# Engineering an antibody Fv against a Blautia Hpt domain

The surface covered by this antibody Fv was a largely helical face of an Hpt domain-containing protein from an uncultured Blautia species, where aromatic side chains lay among charged and polar ones. All structures and binding effects described here were computed, not measured.

Target sequence: MTLEELYQEIGGNYHDIQERLRKEERIQKFVLLFLKDNSYQDFIQAMENGNTEEAFRVIHTLKGACMNLSFDALYQVSSEITEAIWYGKRT

Starting Fv: VH: EVQLVESGGGLVQPGGSLRLSCAASEITFSKYVMRWVRQAPGKGLEWVSDINHQGNTYYADSVKGRFSISRDNSKNTMYLQMSDLRAEDTAVYYCARDTRSSPNDKGVWGQGTTVTVSS VL: DIQMTQSPASLSASVGDRVTISCQASQDVSYEVNWYQHKPGRAPKLLIFDARLLQTGVPSRFSGSGSGTHFTLTISSLQPEDIATYYCLQGWSGNRTFGGGTKVEIK

Predicted starting complex, target first:
């Protein structure tokens, strides 16, 4: 599976990441680092424990990573989750 | 296309009241954080108030206790009830959507309505 | 409140020039900064959100960068239609805060 095919499967923007990072090796490196990350599990665990501060920290960081990798679909989902927690936490 | 239209501006004496309305053209209004921003003559943009999708409200210190934001999702309309108006409240008032909850077209603003507070 | 200090307050540049506007936050706001363009007699327009993401329909000559406390808006090749006042907005705290604005003119 090529990087372009991966981006298509996950609803990402391959053109955007190519323009920003230029080299496929760099894109591949950051994608692999993202795949090793446990952010989803950490988010679920924080929510189950009622630790909304940690849940916010995790999902907000995940949103930023999706932005940096041009994972547009995941960025949108993580943004919506961040917003749902944001007002409940920060008010 | 999504449009926001403000109304209810006008001339009012100090200490008076006005209610501004912001009508949205889209059926997904209930999903968005909505916002009022104002610009006084010769000044920059100033955030006034937000209301989230759950009805929680937030106010700039300059208007807290005098202004009340609300929404009616069945009418796709947000309101700003302004009370105890002062000369420094003279401004063009814009309504807008917050960017964080919108998947597309995140930068929707109204054209503004003018409030003038003068004796 | 988090203060957003914007500089310069005004600038004048030629068509085709690269223009950079900066915004400094009084505390860490992560990537939660938006940039707006405001032309007299018109509604404000979102250009950049989350520090660097380009809003749909905004020309690619606009770009944003930064995180933490220092943010920039760049116009890579200034055009006549870019005459406007530009504002940053932090969205990190519950009380949002605009910068003071940067007026951009063509000389």
């Amino acid at each position: 599976m090529t990087l372009e095919e991966l981006y298509q499967e996950i609803g990402g923007n391959y053109h955007d990441i190519q323009e920003r990072l230029r080299k496929e090796e760099r894109i591949q490196k950051f994608v692999l680092l993202f795949l090793k990350d446990n952010s989803y599990q950490d988010f679920i665990q924080a929510m189950e424990n009622g630790n909304t501060e940690e849940a916010f920290r995790v999902i907000h960081t995940l949103k930023g990573a999706c932005m940096n990798l041009s994972f547009d679909a995941l960025y949108q989902v993580s943004s919506e989750i961040t917003e749902a927690i944001w007002y409940g936490k920060r008010t | 296309e999504v449009q926001l239209v403000e109304s209810g501006g006008g001339l009012v004496q100090p200490g008076g009241s006005l209610r501004l309305s912001c009508a949205a053209s889209e059926i997904t209004f209930s999903k968005y954080v909505m916002r009022w921003v104002r610009q006084a003559p010769g000044k920059g943009l100033e955030w006034v108030s937000d209301i989230n999708h759950q009805g929680n409200t937030y106010y700039a210190d300059s208007v807290k206790g005098r202004f009340s934001i609300s929404r009616d999702n069945s009418k796709n309309t947000m309101y700003l009830q302004m009370s105890d108006l002062r000369a420094e409240d003279t401004a063009v008032y814009y309504c807008a959507r917050d960017t964080r909850s919108s998947p597309n077209d995140k930068g929707v603003w109204g054209q503004g309505t003018t409030v003038t507070v003068s004796s | 409140d988090i203060q957003m200090t914007q500089s310069p307050a005004s600038l004048s540049a030629s068509v085709g020039d690269r223009v950079t506007i900066s915004c400094q936050a009084s505390q860490d706001v992560s990537y939660e900064v938006n940039w707006y363009q405001h032309k007299p007699g018109r509604a404000p327009k979102l250009l950049i959100f989350d520090a660097r993401l380009l809003q749909t329909g905004v020309p690619s000559r606009f770009s944003g960068s930064g995180s933490g406390t220092h943010f920039t808006l760049t116009i890579s090749s200034l055009q006549p239609e870019d005459i406007a006042t530009y504002y940053c907005l932090q969205g990190w705290s519950g009380n949002r805060t605009f910068g003071g604005g940067t007026k951009v003119e063509i000389k």

Binder residues are marked HC (heavy chain) or LC (light chain), and unmarked residues belong to the target. Numbering is sequential along each chain.

Initially, the light chain covered His60, Lys63, Met67 and Tyr75, while the heavy chain surrounded Tyr87 and reached Gln76, Ser79 and Glu83. Each variant was compared with the parent sequence, the best design up to that point.

## 1. HC Tyr58Leu + HC Arg100Ser + LC Tyr31Phe

With these mutations, predicted affinity stayed about the same, and the parent sequence was kept. HC position 58, in CDR-H2, traded packing on Tyr87 for Arg90. In CDR-H3, serine gave up the arginine's contacts with Ser79, Trp86 and Glu83, including a salt bridge, and formed a backbone hydrogen bond to Tyr75. In CDR-L1, phenylalanine preserved the packing but, lacking a hydroxyl, lost the hydrogen bonds to His60 and Gly64. Those bonds were perhaps dispensable, or their loss was offset.

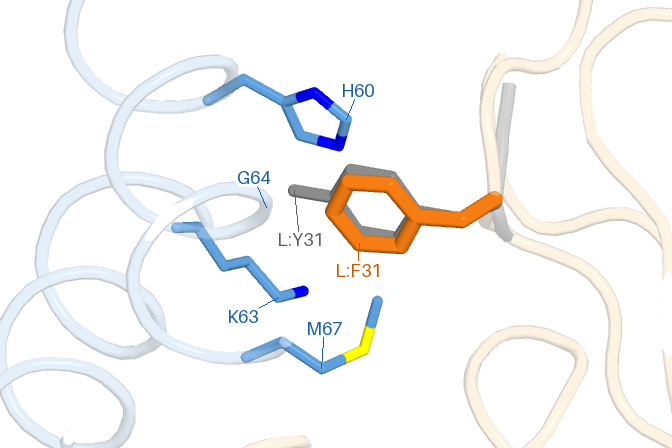
LC Tyr31Phe beside His60, Lys63, Gly64 and Met67, with the old side chain gray, the new one orange and target residues blue. These views use one predicted model apiece and draw its polar contacts as dashes; the description keeps to bonds found in a majority of the models.

## 2. HC Arg100Pro + HC Ser102Pro + LC Gly91Pro

Versus the parent sequence, this variant was predicted to bind far worse and was discarded. HC Arg100 had bonded to Ser79 and Glu83, while HC Ser102 and LC Gly91 only grazed Gln76 and Trp86, respectively. No reliable pose emerged. Proline restricts the backbone and lacks an amide hydrogen, so three together may have distorted CDR-H3 and CDR-L3.

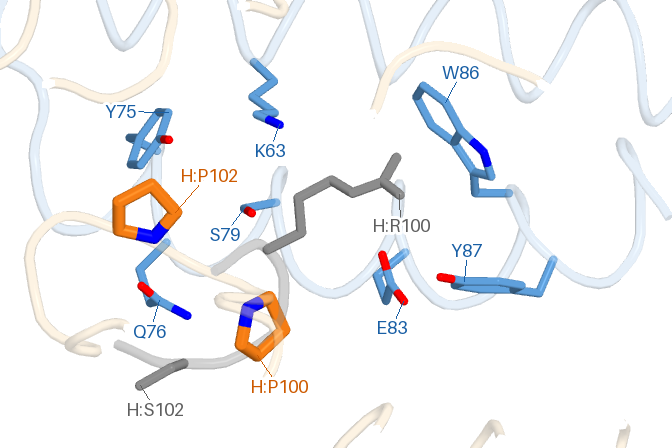
HC Arg100Pro + HC Ser102Pro, overlaid on the parent pose near Gln76, Ser79 and Glu83.

## 3. HC Ser101His + HC Lys106Tyr

This variant was predicted to bind much less tightly than the parent sequence and was dropped. Within CDR-H3, HC Ser101 had brushed Gln76 and Glu83, and HC Lys106 had no stable target contact. The variant could not be placed confidently, and the sparse old contacts did not explain the loss.

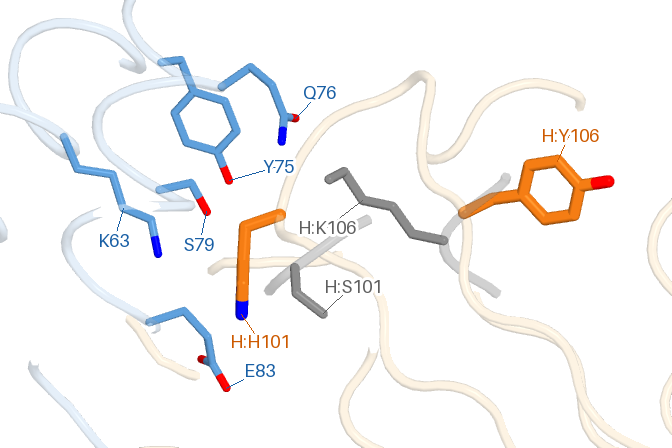
HC Ser101His + HC Lys106Tyr, overlaid on the parent pose near Gln76, Ser79 and Glu83.

## 4. HC Asn104Tyr

With HC Asn104Tyr, predicted affinity decreased, so the parent sequence stood. The asparagine had made no lasting target contact, and the variant's pose was uncertain. An indirect effect on the shape of CDR-H3 was possible.

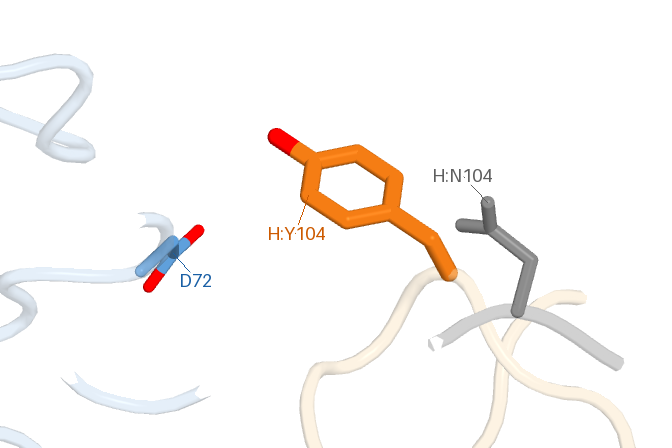
HC Asn104Tyr, overlaid on the parent pose near Asp72.

## 5. HC Asn52Gly + LC Asp50Leu + LC Arg52Leu

Against the parent sequence, this combination bound far worse in the model and was rejected. HC Asn52 had packed on Tyr87. In CDR-L2, LC Asp50 had formed a salt bridge with Lys63 and a hydrogen bond to Tyr75, while LC Arg52 bonded to the Met67 backbone. No dependable pose remained. Leucine side chains cannot make such polar links, a plausible cause, although no mutation was isolated.

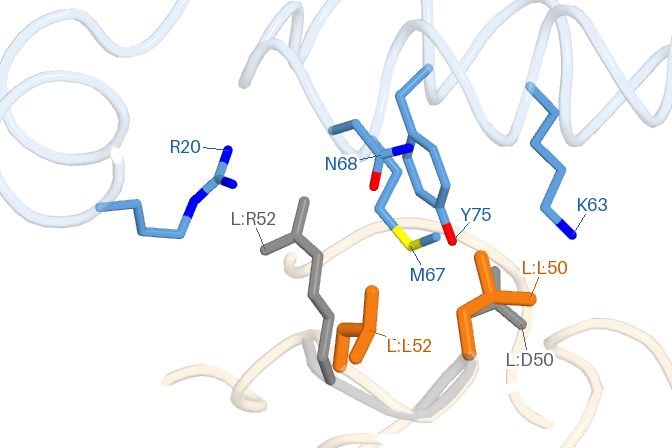
LC Asp50Leu + LC Arg52Leu, overlaid on the parent pose near Arg20, Lys63, Met67 and Tyr75.

## 6. LC Arg52Ile

The LC Arg52Ile variant was predicted to bind less tightly and was set aside. The arginine had packed on Arg20 and Met67, sitting close to the like charge of Arg20. Isoleucine removed that charge but gave no trustworthy pose. Arginine's reach and its hydrogen bond to the Met67 backbone apparently outweighed any repulsion.

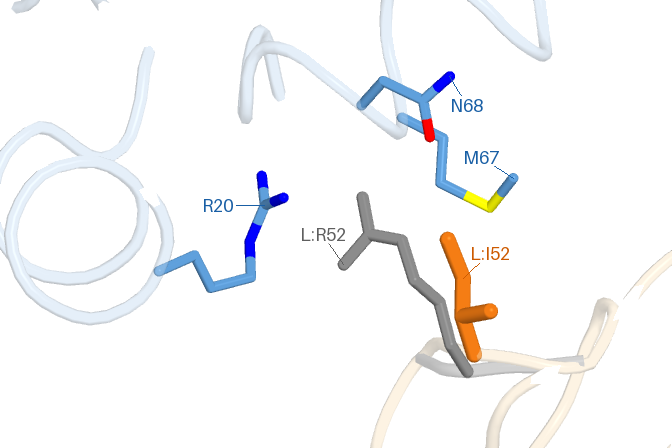
LC Arg52Ile, overlaid on the parent pose near Arg20, Met67 and Asn68.

## 7. HC Tyr58Leu + HC Pro103Leu

With this pair, predicted affinity increased, and the variant became the parent sequence. HC Leu58 packed on Tyr87, as the tyrosine had. HC Pro103 had rested on Gln76, whereas its replacement lay against Asp72 and Tyr75. LC Trp92 also gained a backbone hydrogen bond to Trp86. Leucine's longer nonpolar side chain plausibly suited the Tyr75 ring, but the credit belonged to the pair.

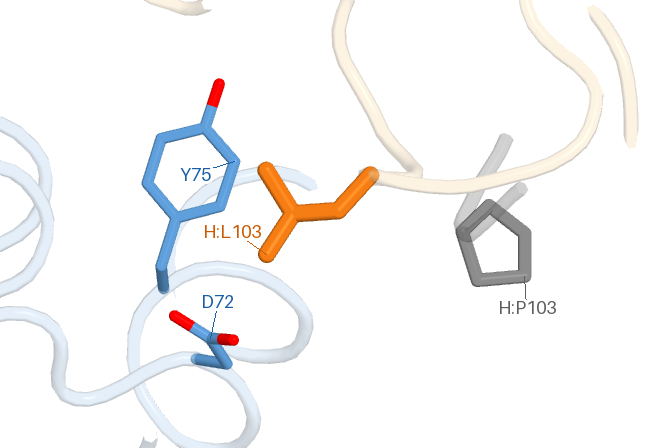
HC Pro103Leu beside Asp72 and Tyr75, with the earlier binder overlaid on the new pose.

## 8. HC Arg100Ser + HC Gly107Ala + LC Gly94Thr

Versus the parent sequence, this variant was predicted to bind better, and all three mutations were carried forward. HC Arg100 had by now retained only its backbone hydrogen bond to Ser79, which serine preserved. HC position 107 stayed out of steady contact. In CDR-L3, threonine packed on Arg90, which glycine had scarcely reached.

Elsewhere, HC Val33 gained packing on Tyr87, LC Asp50 gained packing on Met67, and HC Leu103 formed a backbone hydrogen bond to Gln76. LC Glu32 and LC Trp92 lost contact with Trp86. Replacing two glycines may also have steadied the loops.

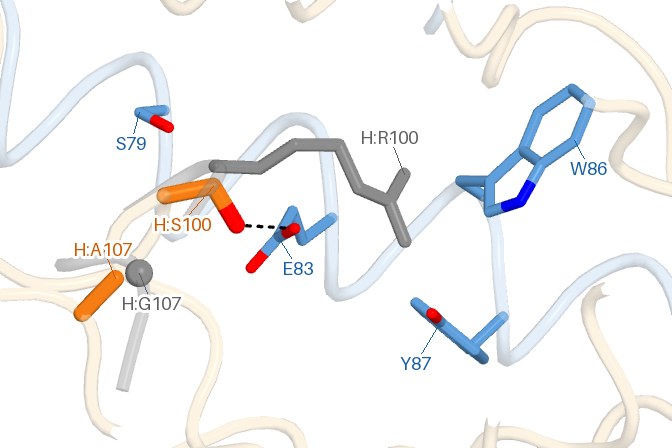
HC Arg100Ser + HC Gly107Ala, shown with Ser79, Glu83, Trp86 and Tyr87.

## 9. HC Asp50Glu + LC Glu32Val

This variant bound much less tightly in the prediction and was not kept. HC Asp50 had hydrogen-bonded to Tyr87, while LC Glu32, in CDR-L1, had hydrogen-bonded to His60 and formed a salt bridge with Lys63. No convincing pose was found. Valine could supply neither of the glutamate's bonds, and lengthening the HC acid may have misplaced its carboxylate.

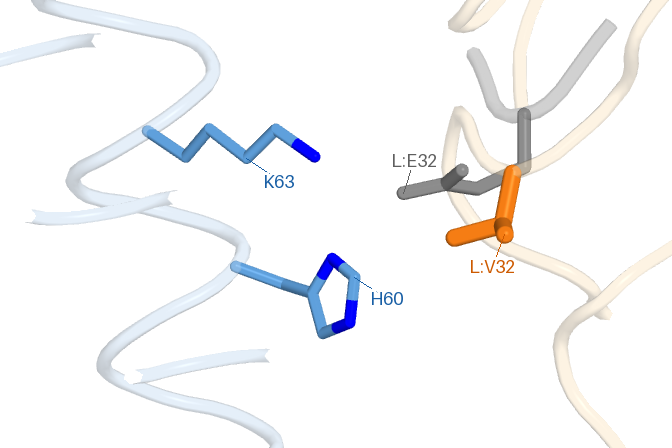
LC Glu32Val beside His60 and Lys63.

## 10. HC Ser100His + HC Ser102His

With two histidines in CDR-H3, predicted affinity held about level, and the parent sequence remained. HC His100 lost the backbone hydrogen bond to Ser79 and only brushed Tyr75. HC His102 hydrogen-bonded to Gln76, which serine had grazed, and packed on Glu80. The gains and losses may have cancelled.

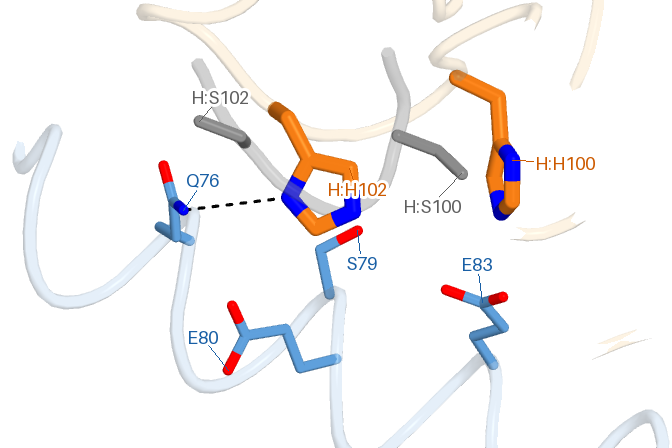
HC Ser100His + HC Ser102His near Gln76, Ser79, Glu80 and Glu83.

## 11. HC Asn52Ala

Compared with the parent sequence, HC Asn52Ala was predicted to bind better and was adopted. Both side chains packed on Tyr87, and LC Arg52 lost its packing on Met67, so the contacts offered no clear explanation. A methyl group may have suited the aromatic ring better than a polar amide that made no hydrogen bond to the target.

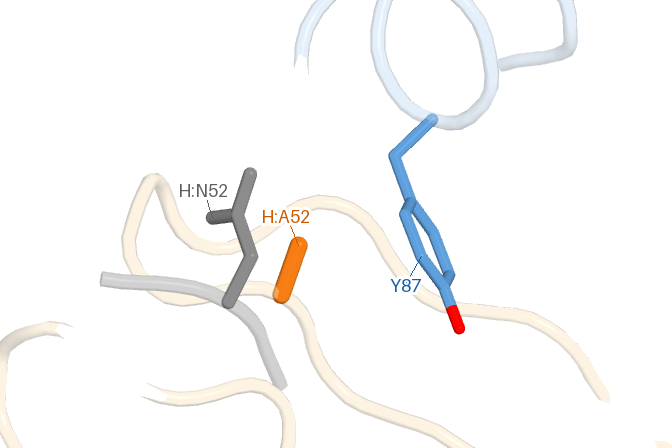
HC Asn52Ala beside Tyr87.

## 12. HC Leu103Ile

The HC Leu103Ile variant was predicted to bind about as tightly as the parent sequence, and leucine stayed. Isoleucine kept the packing on Asp72 and Tyr75 and the backbone hydrogen bond to Gln76. Nonpolar bulk seemed to matter more here than the position of the branch.

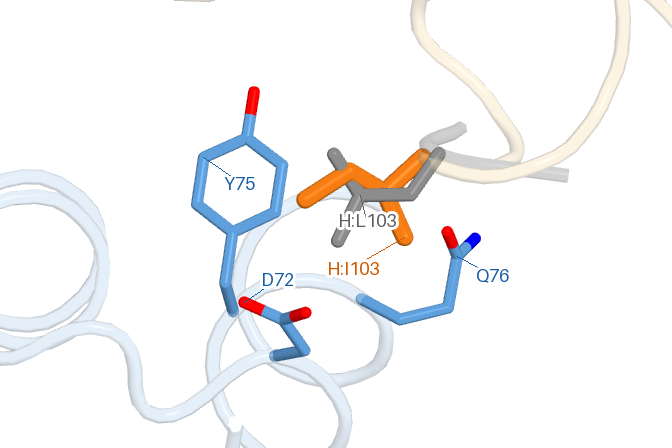
HC Leu103Ile beside Asp72, Tyr75 and Gln76.

## 13. HC Ser102Met

With HC Ser102Met, predicted affinity changed little, and serine was retained. In the current parent, serine hydrogen-bonded to Gln76; methionine packed on it instead, and LC Arg52 regained its packing on Met67. The position appeared to accept either kind of contact.

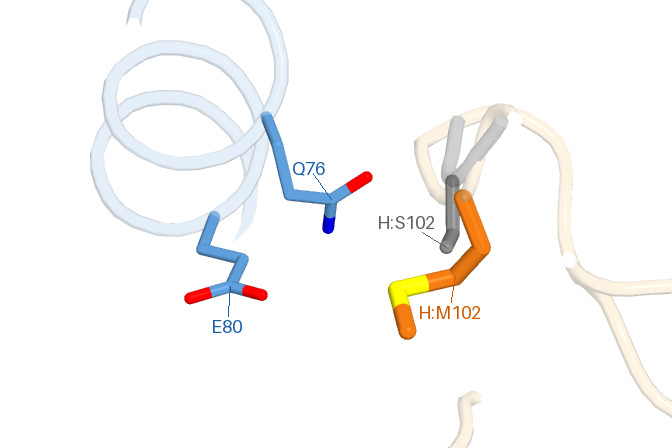
HC Ser102Met near Gln76 and Glu80.

## 14. HC Leu103Ser + LC Glu32Gln + LC Leu53Arg

Versus the parent sequence, this variant was predicted to bind far worse and was abandoned. HC Leu103 had packed on Asp72 and Tyr75, and LC Leu53, in CDR-L2, on Met67 and Tyr75. The new pose was unreliable. Polar replacements probably suited this nonpolar patch poorly, and glutamine lacked the charge that had paired LC Glu32 with Lys63. These effects could not be separated.

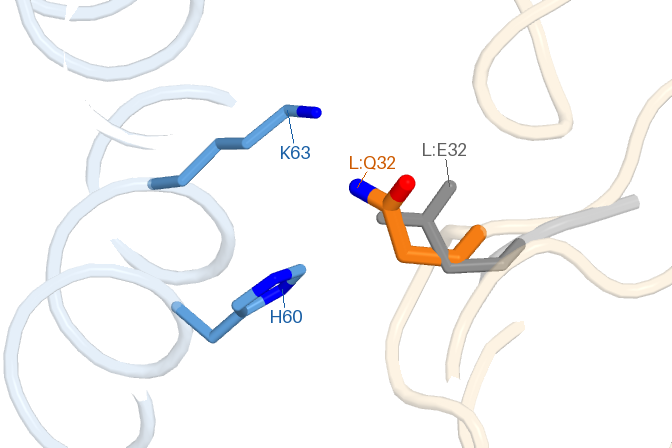
LC Glu32Gln beside His60 and Lys63.

## 15. HC Val33Leu + LC Ser30Asn

This variant was predicted to bind less tightly, leaving the parent sequence in place. In CDR-H1, leucine packed on Glu83 and Tyr87 as valine had. LC Asn30 packed on His60, which serine had only skimmed, and HC Ser101 gained a hydrogen bond to Glu83. The added contacts did not account for the decline.

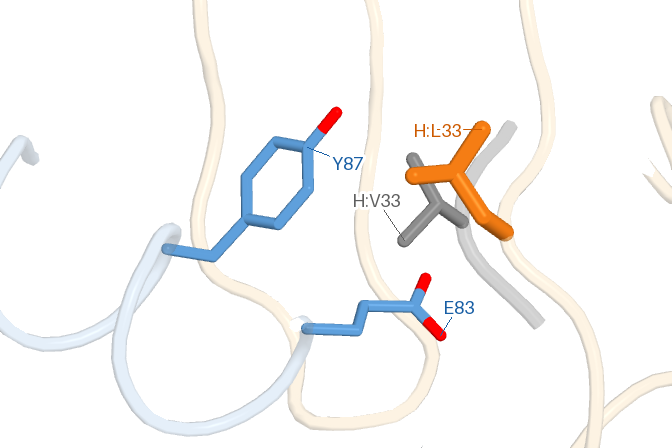
HC Val33Leu beside Glu83 and Tyr87.

## 16. LC Ser30Tyr + LC Arg96Gly

With these mutations, predicted affinity fell sharply, and the variant was rejected. LC Ser30 had lain at the edge of His60, while LC Arg96, in CDR-L3, had packed on Trp86 and hydrogen-bonded to Tyr87. No confident placement resulted. Removing the arginine side chain was a likely cause, though crowding by tyrosine could have contributed.

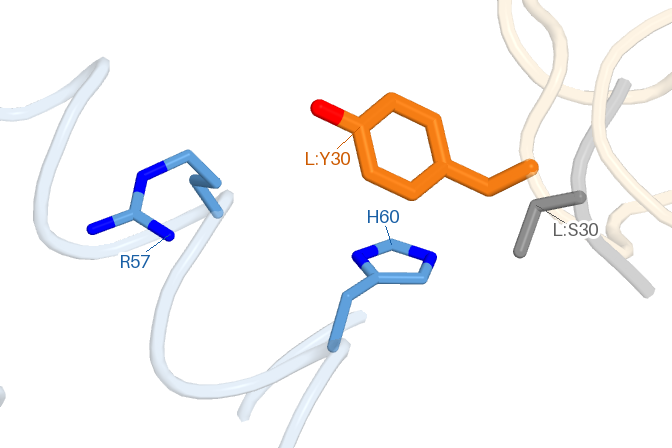
LC Ser30Tyr near Arg57 and His60.

## The resulting design

The best design was variant 11, carrying HC Asn52Ala + HC Tyr58Leu + HC Arg100Ser + HC Pro103Leu + HC Gly107Ala + LC Gly94Thr. It was predicted to bind far better than the starting Fv, with moderate confidence in its interface.

Final Fv: VH: EVQLVESGGGLVQPGGSLRLSCAASEITFSKYVMRWVRQAPGKGLEWVSDIAHQGNTLYADSVKGRFSISRDNSKNTMYLQMSDLRAEDTAVYYCARDTSSSLNDKAVWGQGTTVTVSS VL: DIQMTQSPASLSASVGDRVTISCQASQDVSYEVNWYQHKPGRAPKLLIFDARLLQTGVPSRFSGSGSGTHFTLTISSLQPEDIATYYCLQGWSTNRTFGGGTKVEIK

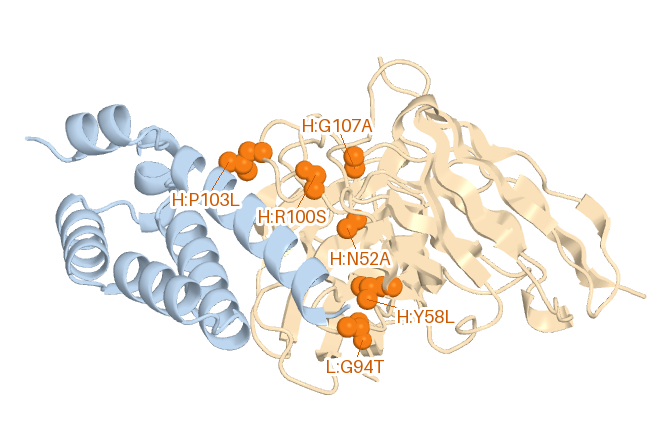
The final complex, with the target pale blue, the binder pale orange and side chains differing from the start as orange spheres.

## What this target wanted from a binder

Around Trp86, Tyr87 and Arg90, the predictions favored compact packing from HC Val33, HC Ala52, HC Leu58 and LC Thr94, with HC Asp50 and LC Arg96 hydrogen-bonding to Tyr87. Around Met67 and Tyr75, they favored nonpolar side chains: LC Phe49, LC Leu53, and leucine or isoleucine at HC position 103.

Near His60 and Lys63, the favored designs kept aromatic rings at LC positions 31 and 92 and acids at LC positions 32 and 50. LC Arg52 was preferred to isoleucine despite neighboring Arg20. HC position 102 was more permissive, and a salt bridge from HC position 100 to Glu83 appeared unnecessary.

The predictions argued against removing the acids beside Lys63, disturbing the hydrogen bonds to Tyr87, placing polar residues over Tyr75, and introducing several prolines or a tyrosine at HC position 104. Most of these cautions came from combined mutations, so they applied more firmly to the combinations than to any single residue.